The target is a DUF393 domain-containing protein from Gammaproteobacteria.

Target sequence: MPAKPILFYDGECPLCRREIDHYRKVDKQSRIDWQDIFASDTTLAQYQLSHTDAMKVIHAVDSAGTLQSGAHAFVVVWQELPGYRHLATILKKLHLVGLVNRAYLVFARLRFRSRCKQGCQLPPR

Starting binder sequence: SREKEEARRFLQRLHDFFMRLIDEYEREKVEEEEDEEEKEEIRREAVAAKRSLRAKFDFYVRALPEL

Structure prediction before any mutation:
């Protein structure tokens, strides 16, 4: 089990970095282990997560050591952040995380298509 | 483009829907609570949730033209 939740982000995607940079500023107590997937080969292998999968959909490891994806990964992060933790709590209690995930997957597909037009690169092994 | 405008309108409707659900959740929880301080905490939590939802919505709306 990790000491803190892990968030895997695509450090070569400017749009992705912009959102993550916002959350990192909010995470003043460093409650999240922010991992750039292009600098995290050992950790990705530990969770059997490929670079391509992590580029397609955002992933996080929760405090129990479970790999989460999409909106569920954002909920892992939001639970640790002031303000955002209340949104996470309400979405979970109203059983809306699945709906949010469906909306996110549409956006993620568009983002990945745009990223691949600029050349999909896999890091060296 | 037409796809991006349709996506923006969908995001706006979804945002408005979630805002209403947060308001309904707040109302129900406040009605269940007898302690005035706990009621105020529930109200503050709802405000924080809505602010966070707005920030997330704004991010995606601003991102659409870049895709």
């Amino acid at each position: 089990m990790p000491a803190k939740p892990i968030l895997f982000y695509d450090g070569e995607c400017p749009l992705c970095r912009r959102e993550i940079d916002h959350y990192r500023k909010v995470d003043k107590q460093s409650r999240i282990d922010w991992q750039d997937i292009f600098a995290s080969d050992t950790t990705l292998a530990q969770y059997q997560l490929s670079h391509t999968d992590a580029m397609k959909v955002i992933h996080a490891v929760d405090s129990a050591g479970t790999l989460q994806s999409g909106a569920h990964a954002f909920v892992v992060v939001w639970q640790e952040l002031p303000g955002y933790r209340h949104l996470a709590t309400i979405l979970k209690k109203l059983h809306l995380v699945g709906l949010v995930n469906r909306a996110y997957l549409v956006f993620a597909r568009l983002r990945f298509r745009s990223r691949c037009k600029q050349g999909c690169q896999l890091p060296p092994r | 483009s037409r796809e991006k405008e349709e996506a923006r309108r969908f995001l706006q409707r979804l945002h408005d829907f979630f805002m209403r659900l947060i308001d309904e959740y707040e109302r129900e929880k406040v009605e269940e609570e007898e302690d005035e301080e706990e009621k105020e905490e529930i109200r503050r939590e709802a405000v924080a949730a809505k602010r966070s939802l707005r920030a997330k919505f704004d991010f995606y709306v601003r991102a659409l033209p870049e895709l």

All structures and changes in binding below were predicted by computation, and none was checked by measurement.

The first variant, F10L/Y60F, altered both binder helices. Phe10 on helix 1 had grazed target Ala103, and Tyr60 on helix 2 had rested against target Phe107. The pair underperformed the starting sequence in silico and was dropped. No reliable bound structure emerged, so the contacts offered no explanation, and neither mutation could be singled out.

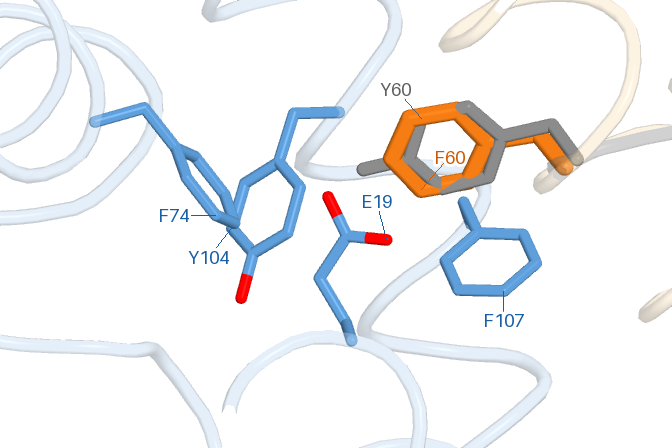
Y60F near target Glu19, Phe74, Tyr104 and Phe107, with the old side chain gray, the new one orange and target residues blue. Dashes in these pictures mark polar contacts in a single prediction; the description keeps to bonds found in a majority of the models.

L21K put lysine in place of a helix 1 leucine that touched target Leu96. In silico it outperformed the start by a wide margin and became the parent sequence. Lys21 still met Leu96, while binder Phe17 gained contacts with target Leu96 and Leu99, and binder Phe18 with target Leu91. Lysine can pack with its hydrocarbon stem while leaving its charge in water, which may have let the helix settle more closely.

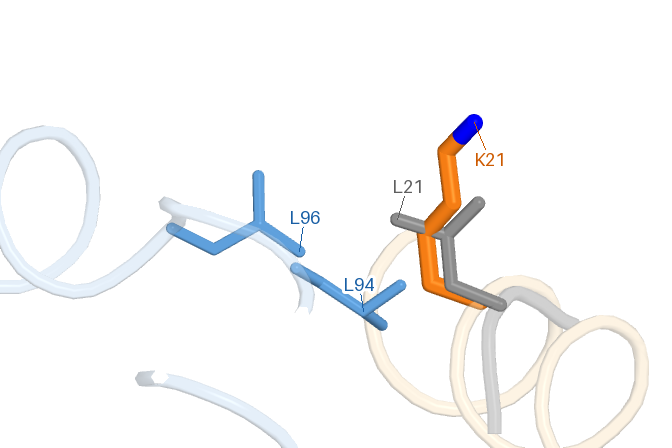
L21K beside target Leu94 and Leu96.

A49I enlarged a helix 2 alanine that sat against target His86 and Leu87. This variant greatly underperformed the parent sequence in silico. Its placement on the target was uncertain, but a bulky, branched side chain plausibly did not fit the space that had held a methyl group.

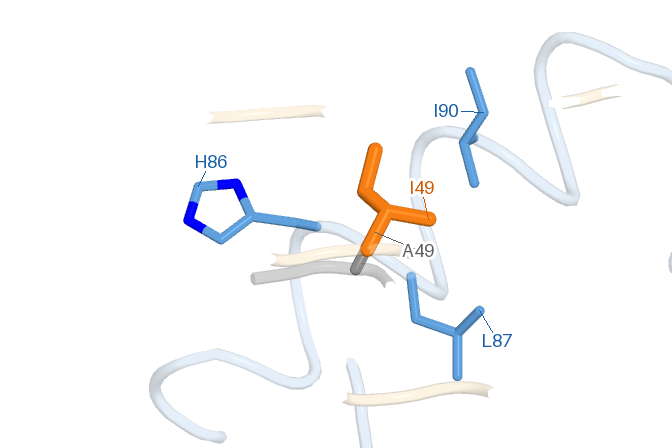
A49I with target His86, Leu87 and Ile90.

F59Q removed a helix 2 ring that lay against target Arg18. The result underperformed heavily in silico. Gln59 contacted target Glu19 instead, and the loss of aromatic packing along the arginine may have mattered in this sequence context.

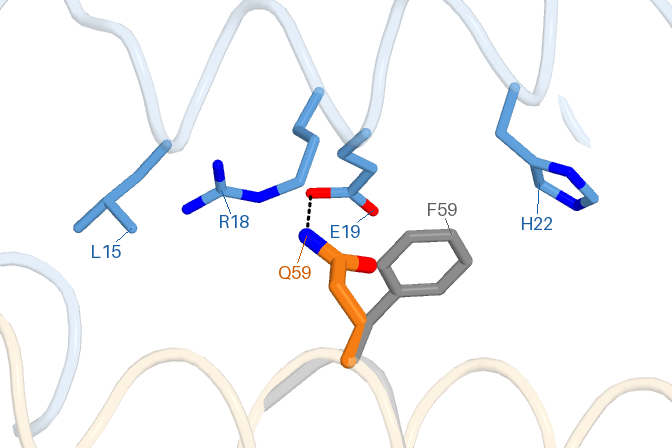
F59Q among target Leu15, Arg18, Glu19 and His22.

With A49R, the alanine next to target His86 and Leu87 became long and charged. The variant underperformed by a large margin in silico. Arg49 formed a hydrogen bond to the His86 backbone and reached target Ile90, but binder Phe18, Lys21 and Tyr25 lost their respective contacts with target Leu91, Leu96 and Leu94. Extra bulk on helix 2 probably pushed helix 1 away from its hydrophobic patch.

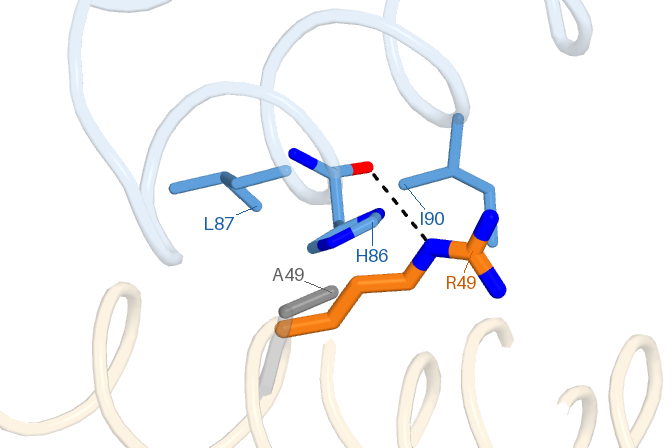
A49R alongside target His86, Leu87 and Ile90.

L14V/K56I changed Leu14 on helix 1, which only brushed target Ala103, and Lys56 on helix 2, which formed a salt bridge with target Glu19 and leaned on Trp78. Together the mutations outperformed the parent sequence in silico, and both were carried forward. Val14 packed against Ala103, and Ile56 against target Trp78 and Tyr84. Binder Phe10 also picked up target Val106, and binder Tyr60 picked up Glu19. Nonpolar packing between two aromatic rings may have been worth more than the salt bridge, although the contribution of each mutation was not isolated.

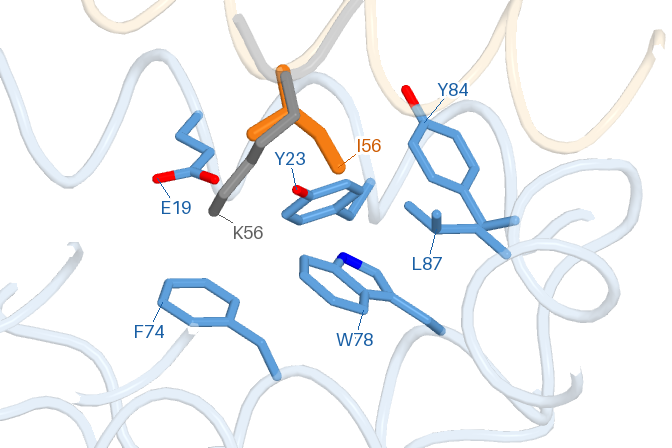
K56I amid target Glu19, Tyr23, Trp78 and Tyr84.

Y25L/F59K replaced two aromatic residues: Tyr25 on helix 1, which covered target Ile90, Lys93 and Leu94, and Phe59, which now spanned target Leu15, Arg18 and Glu19. In silico, this combination underperformed severely. Leu25 retained Ile90 and Leu94 but not Lys93, and Lys59 shifted to target His22. Binder Lys29 also came close to target Lys93. Reduced packing at either site and repulsion between the lysines could all have contributed.

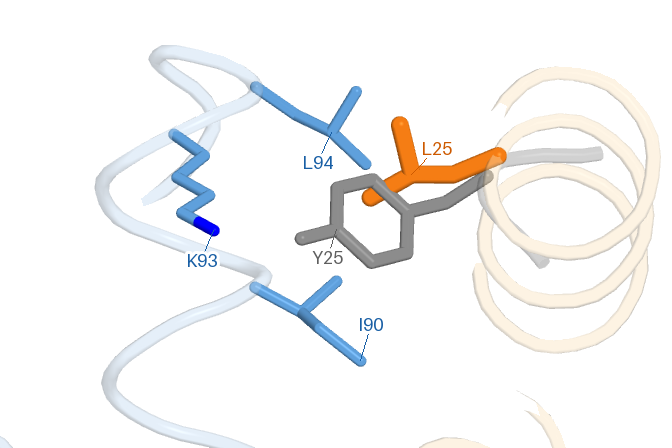
Y25L facing target Ile90, Lys93 and Leu94.

In I56E/L67S, polar residues replaced the isoleucine on target Trp78 and Tyr84 and the binder's terminal leucine, which touched target Phe107, Leu110 and Arg111. The variant strongly underperformed its parent sequence in silico. Glu56 made hydrogen bonds to target Tyr23 and Tyr84 but lay near the negative charge of target Glu19, while Ser67 found no stable partner. The salt bridge from binder Glu66 to target Arg18 was among the other losses. Charge repulsion and lost hydrophobic contact likely outweighed the new bonds.

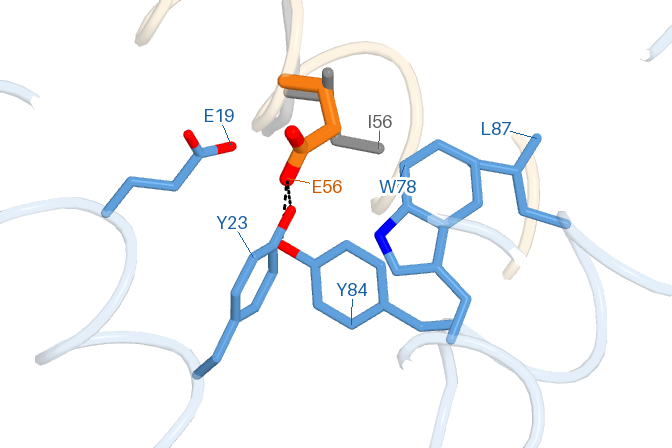
I56E near target Glu19, Tyr23, Trp78 and Tyr84.

A49G/F59N shortened both the alanine against target His86 and Leu87 and the phenylalanine over target Leu15, Arg18 and Glu19. It performed about as well as the parent sequence in silico and was not adopted. Gly49 only skimmed its two neighbors, Asn59 scarcely reached Arg18, and binder Leu67 gained target Leu15. Glycine was consistent with a cramped site at 49. The ring at 59 was evidently dispensable in this combination, and the contacts did not explain why asparagine was tolerated when glutamine had not been.

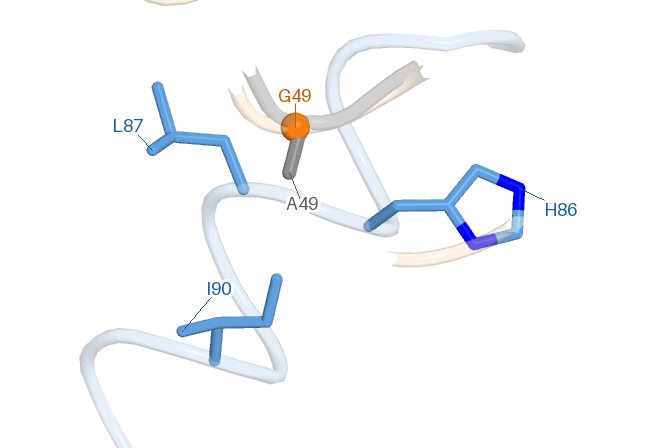
A49G next to target His86, Leu87 and Ile90.

S52A took the hydroxyl from a helix 2 serine that hydrogen-bonded to the backbone of target Gly83 and Tyr84 and packed against Tyr84 and Leu87. Performance in silico was essentially unchanged, so the parent sequence stayed. Ala52 preserved the packing, suggesting that fit mattered more here than the hydrogen bonds.

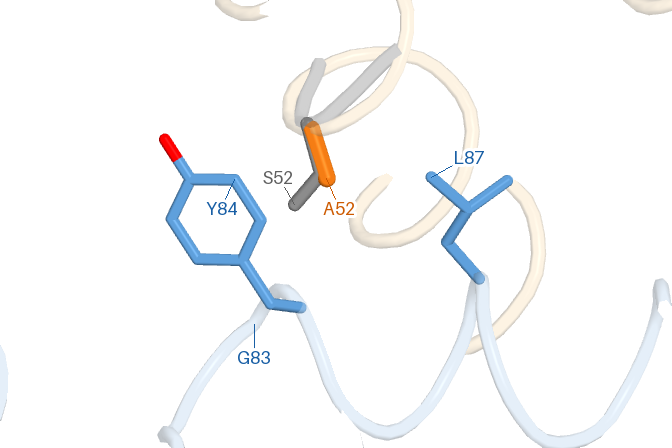
S52A with target Gly83, Tyr84 and Leu87.

F17Q exchanged a helix 1 phenylalanine lying on target Leu99 for a polar amide. The variant roughly matched the parent sequence in silico and was set aside. Gln17 made only glancing contact with Leu99, so the ring had probably added little at this edge of the interface.

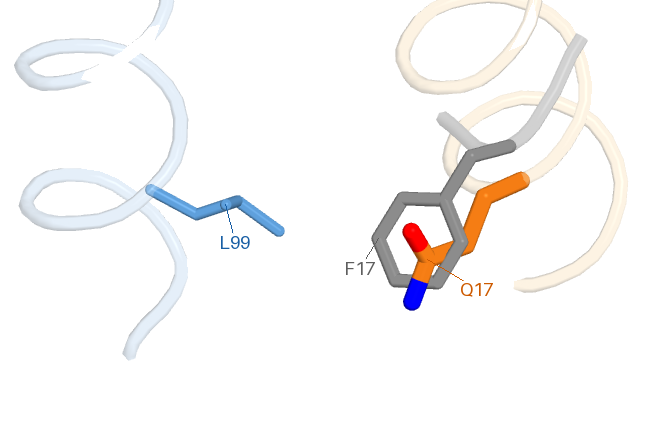
F17Q beside target Leu99.

A49N/F59A again changed the residues that faced target His86 and Leu87 and target Leu15, Arg18 and Glu19. This pairing underperformed sharply in silico. Asn49 formed a hydrogen bond to the Leu87 backbone, and Ala59 had no lasting contact. Binder Glu45 and Ala48 lost His86, and binder Tyr25 lost target Lys93, although helix 1 gained some packing elsewhere. Crowding at 49 would agree with the isoleucine and arginine results, but the truncation at 59 may have shared the blame.

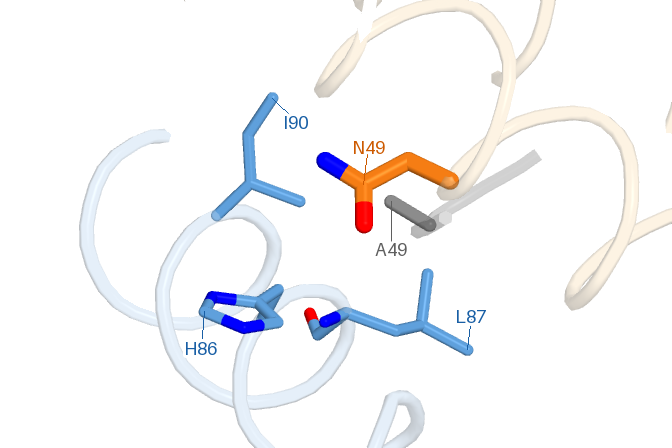
A49N near target His86, Leu87 and Ile90.

F18Y/E66F added a hydroxyl to the helix 1 ring nestled among target Leu91, Leu96, Leu99 and Val100, and replaced the helix 2 glutamate paired with target Arg18. In silico the variant was about level with the parent sequence, which was retained. Tyr18 kept the packing and added hydrogen bonds to the backbone of Leu96 and Val100, whereas Phe66 merely grazed target Ser114. Both mutations may have been neutral, or a gain may have offset a loss.

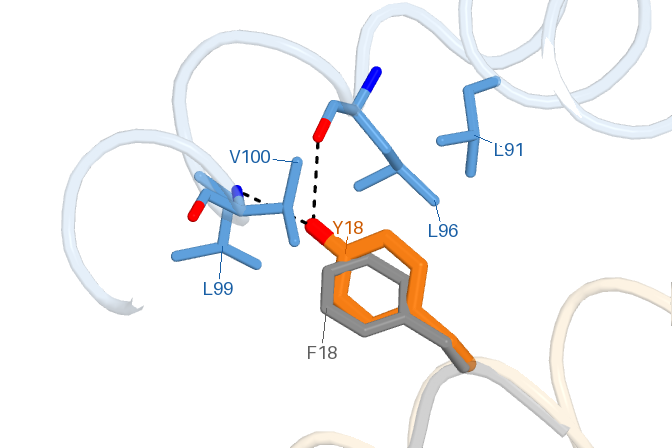
F18Y among target Leu91, Leu96, Leu99 and Val100.

F18L placed a smaller, aliphatic side chain at the same site, where phenylalanine had touched target Leu91, Leu96, Leu99 and Val100. It outperformed the parent sequence in silico and was carried forward. Leu18 contacted only Leu96, but binder Leu11 now reached target Ala103, and binder Val14 reached Leu99. Less bulk at 18 may have allowed the preceding turns of helix 1 to approach the target.

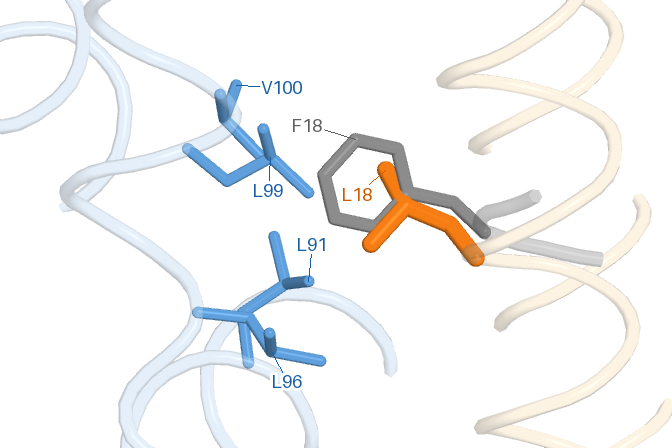
F18L with target Leu91, Leu96, Leu99 and Val100.

Y60W enlarged a tyrosine that by now hydrogen-bonded to target Glu19 and packed against it, Tyr104 and Phe107. The mutation made little difference in silico and was not kept. Trp60 maintained the hydrogen bond and both aromatic partners, and extended to target Phe74 and Val100. Binder Phe57 gained target Ala103, but binder Leu64 lost Phe107, so the larger ring seemed to redistribute packing without improving it.

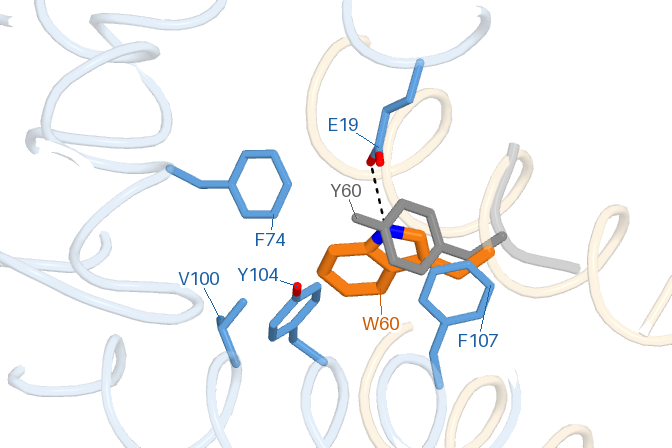
Y60W amid target Glu19, Phe74, Val100, Tyr104 and Phe107.

V14I added a carbon to the valine resting on target Leu99 and Ala103. The variant was on a par with the parent sequence in silico, and valine stayed. Ile14 touched the same residues, suggesting room for either side chain.

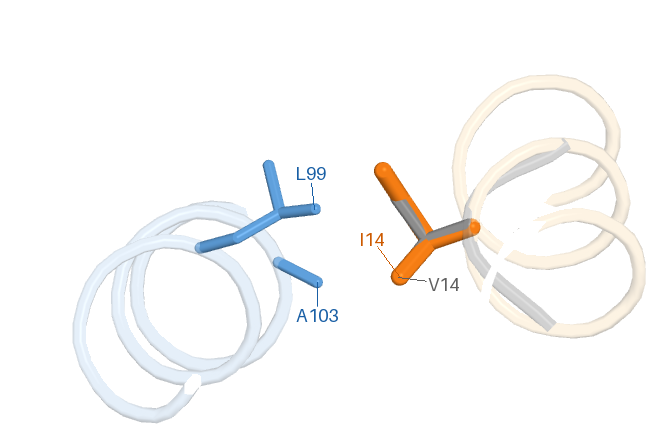
V14I facing target Leu99 and Ala103.

I56L moved the branch point of the side chain against target Trp78 and Tyr84. In silico it neither outperformed nor underperformed the parent sequence, which kept isoleucine. Leu56 met the same rings, so nonpolar character probably counted for more than exact shape.

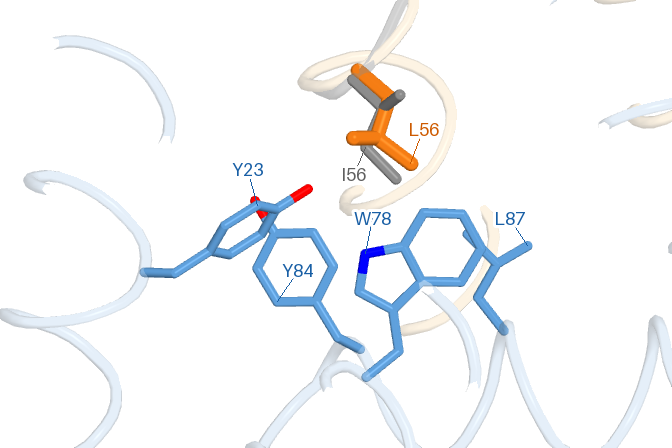
I56L alongside target Tyr23, Trp78, Tyr84 and Leu87.

The best design overall carried L14V/F18L/L21K/K56I. It far outperformed the starting sequence in silico, and its interface was predicted with confidence.

Final binder sequence: SREKEEARRFLQRVHDFLMRKIDEYEREKVEEEEDEEEKEEIRREAVAAKRSLRAIFDFYVRALPEL

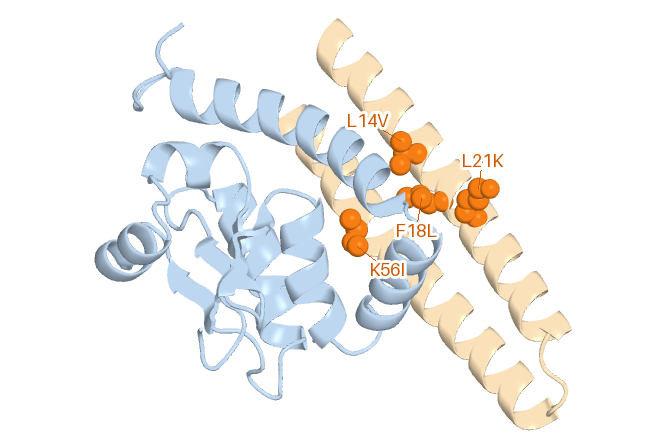
The final complex, with the target pale blue, the binder pale orange and the side chains that differ from the start as orange spheres.

Taken together, the predictions favored two helices lying close against a largely hydrophobic target surface. On binder helix 1, they favored medium-sized aliphatic residues: valine or isoleucine at 14 against target Leu99 and Ala103, and leucine at 18 against target Leu96. Lysine was strongly preferred to leucine at 21. Binder Tyr25 covered target Ile90, Lys93 and Leu94, although its contribution was never tested alone.

On binder helix 2, the predictions favored a very small residue at 49 against target His86 and Leu87, and isoleucine or leucine at 56 against target Trp78 and Tyr84. Serine or alanine served at 52, and tyrosine or tryptophan at 60. Phenylalanine was the safer choice at 59, despite one tolerated replacement, and the terminal Leu67 supplied packing around target Phe107. The clearest thing to avoid was a side chain larger than alanine at 49. Glutamine at 59 and the pairs Y25L/F59K and I56E/L67S were also strongly disfavored, and new hydrogen bonds did not rescue predicted binding in variants that appeared to crowd the interface or bring like charges together.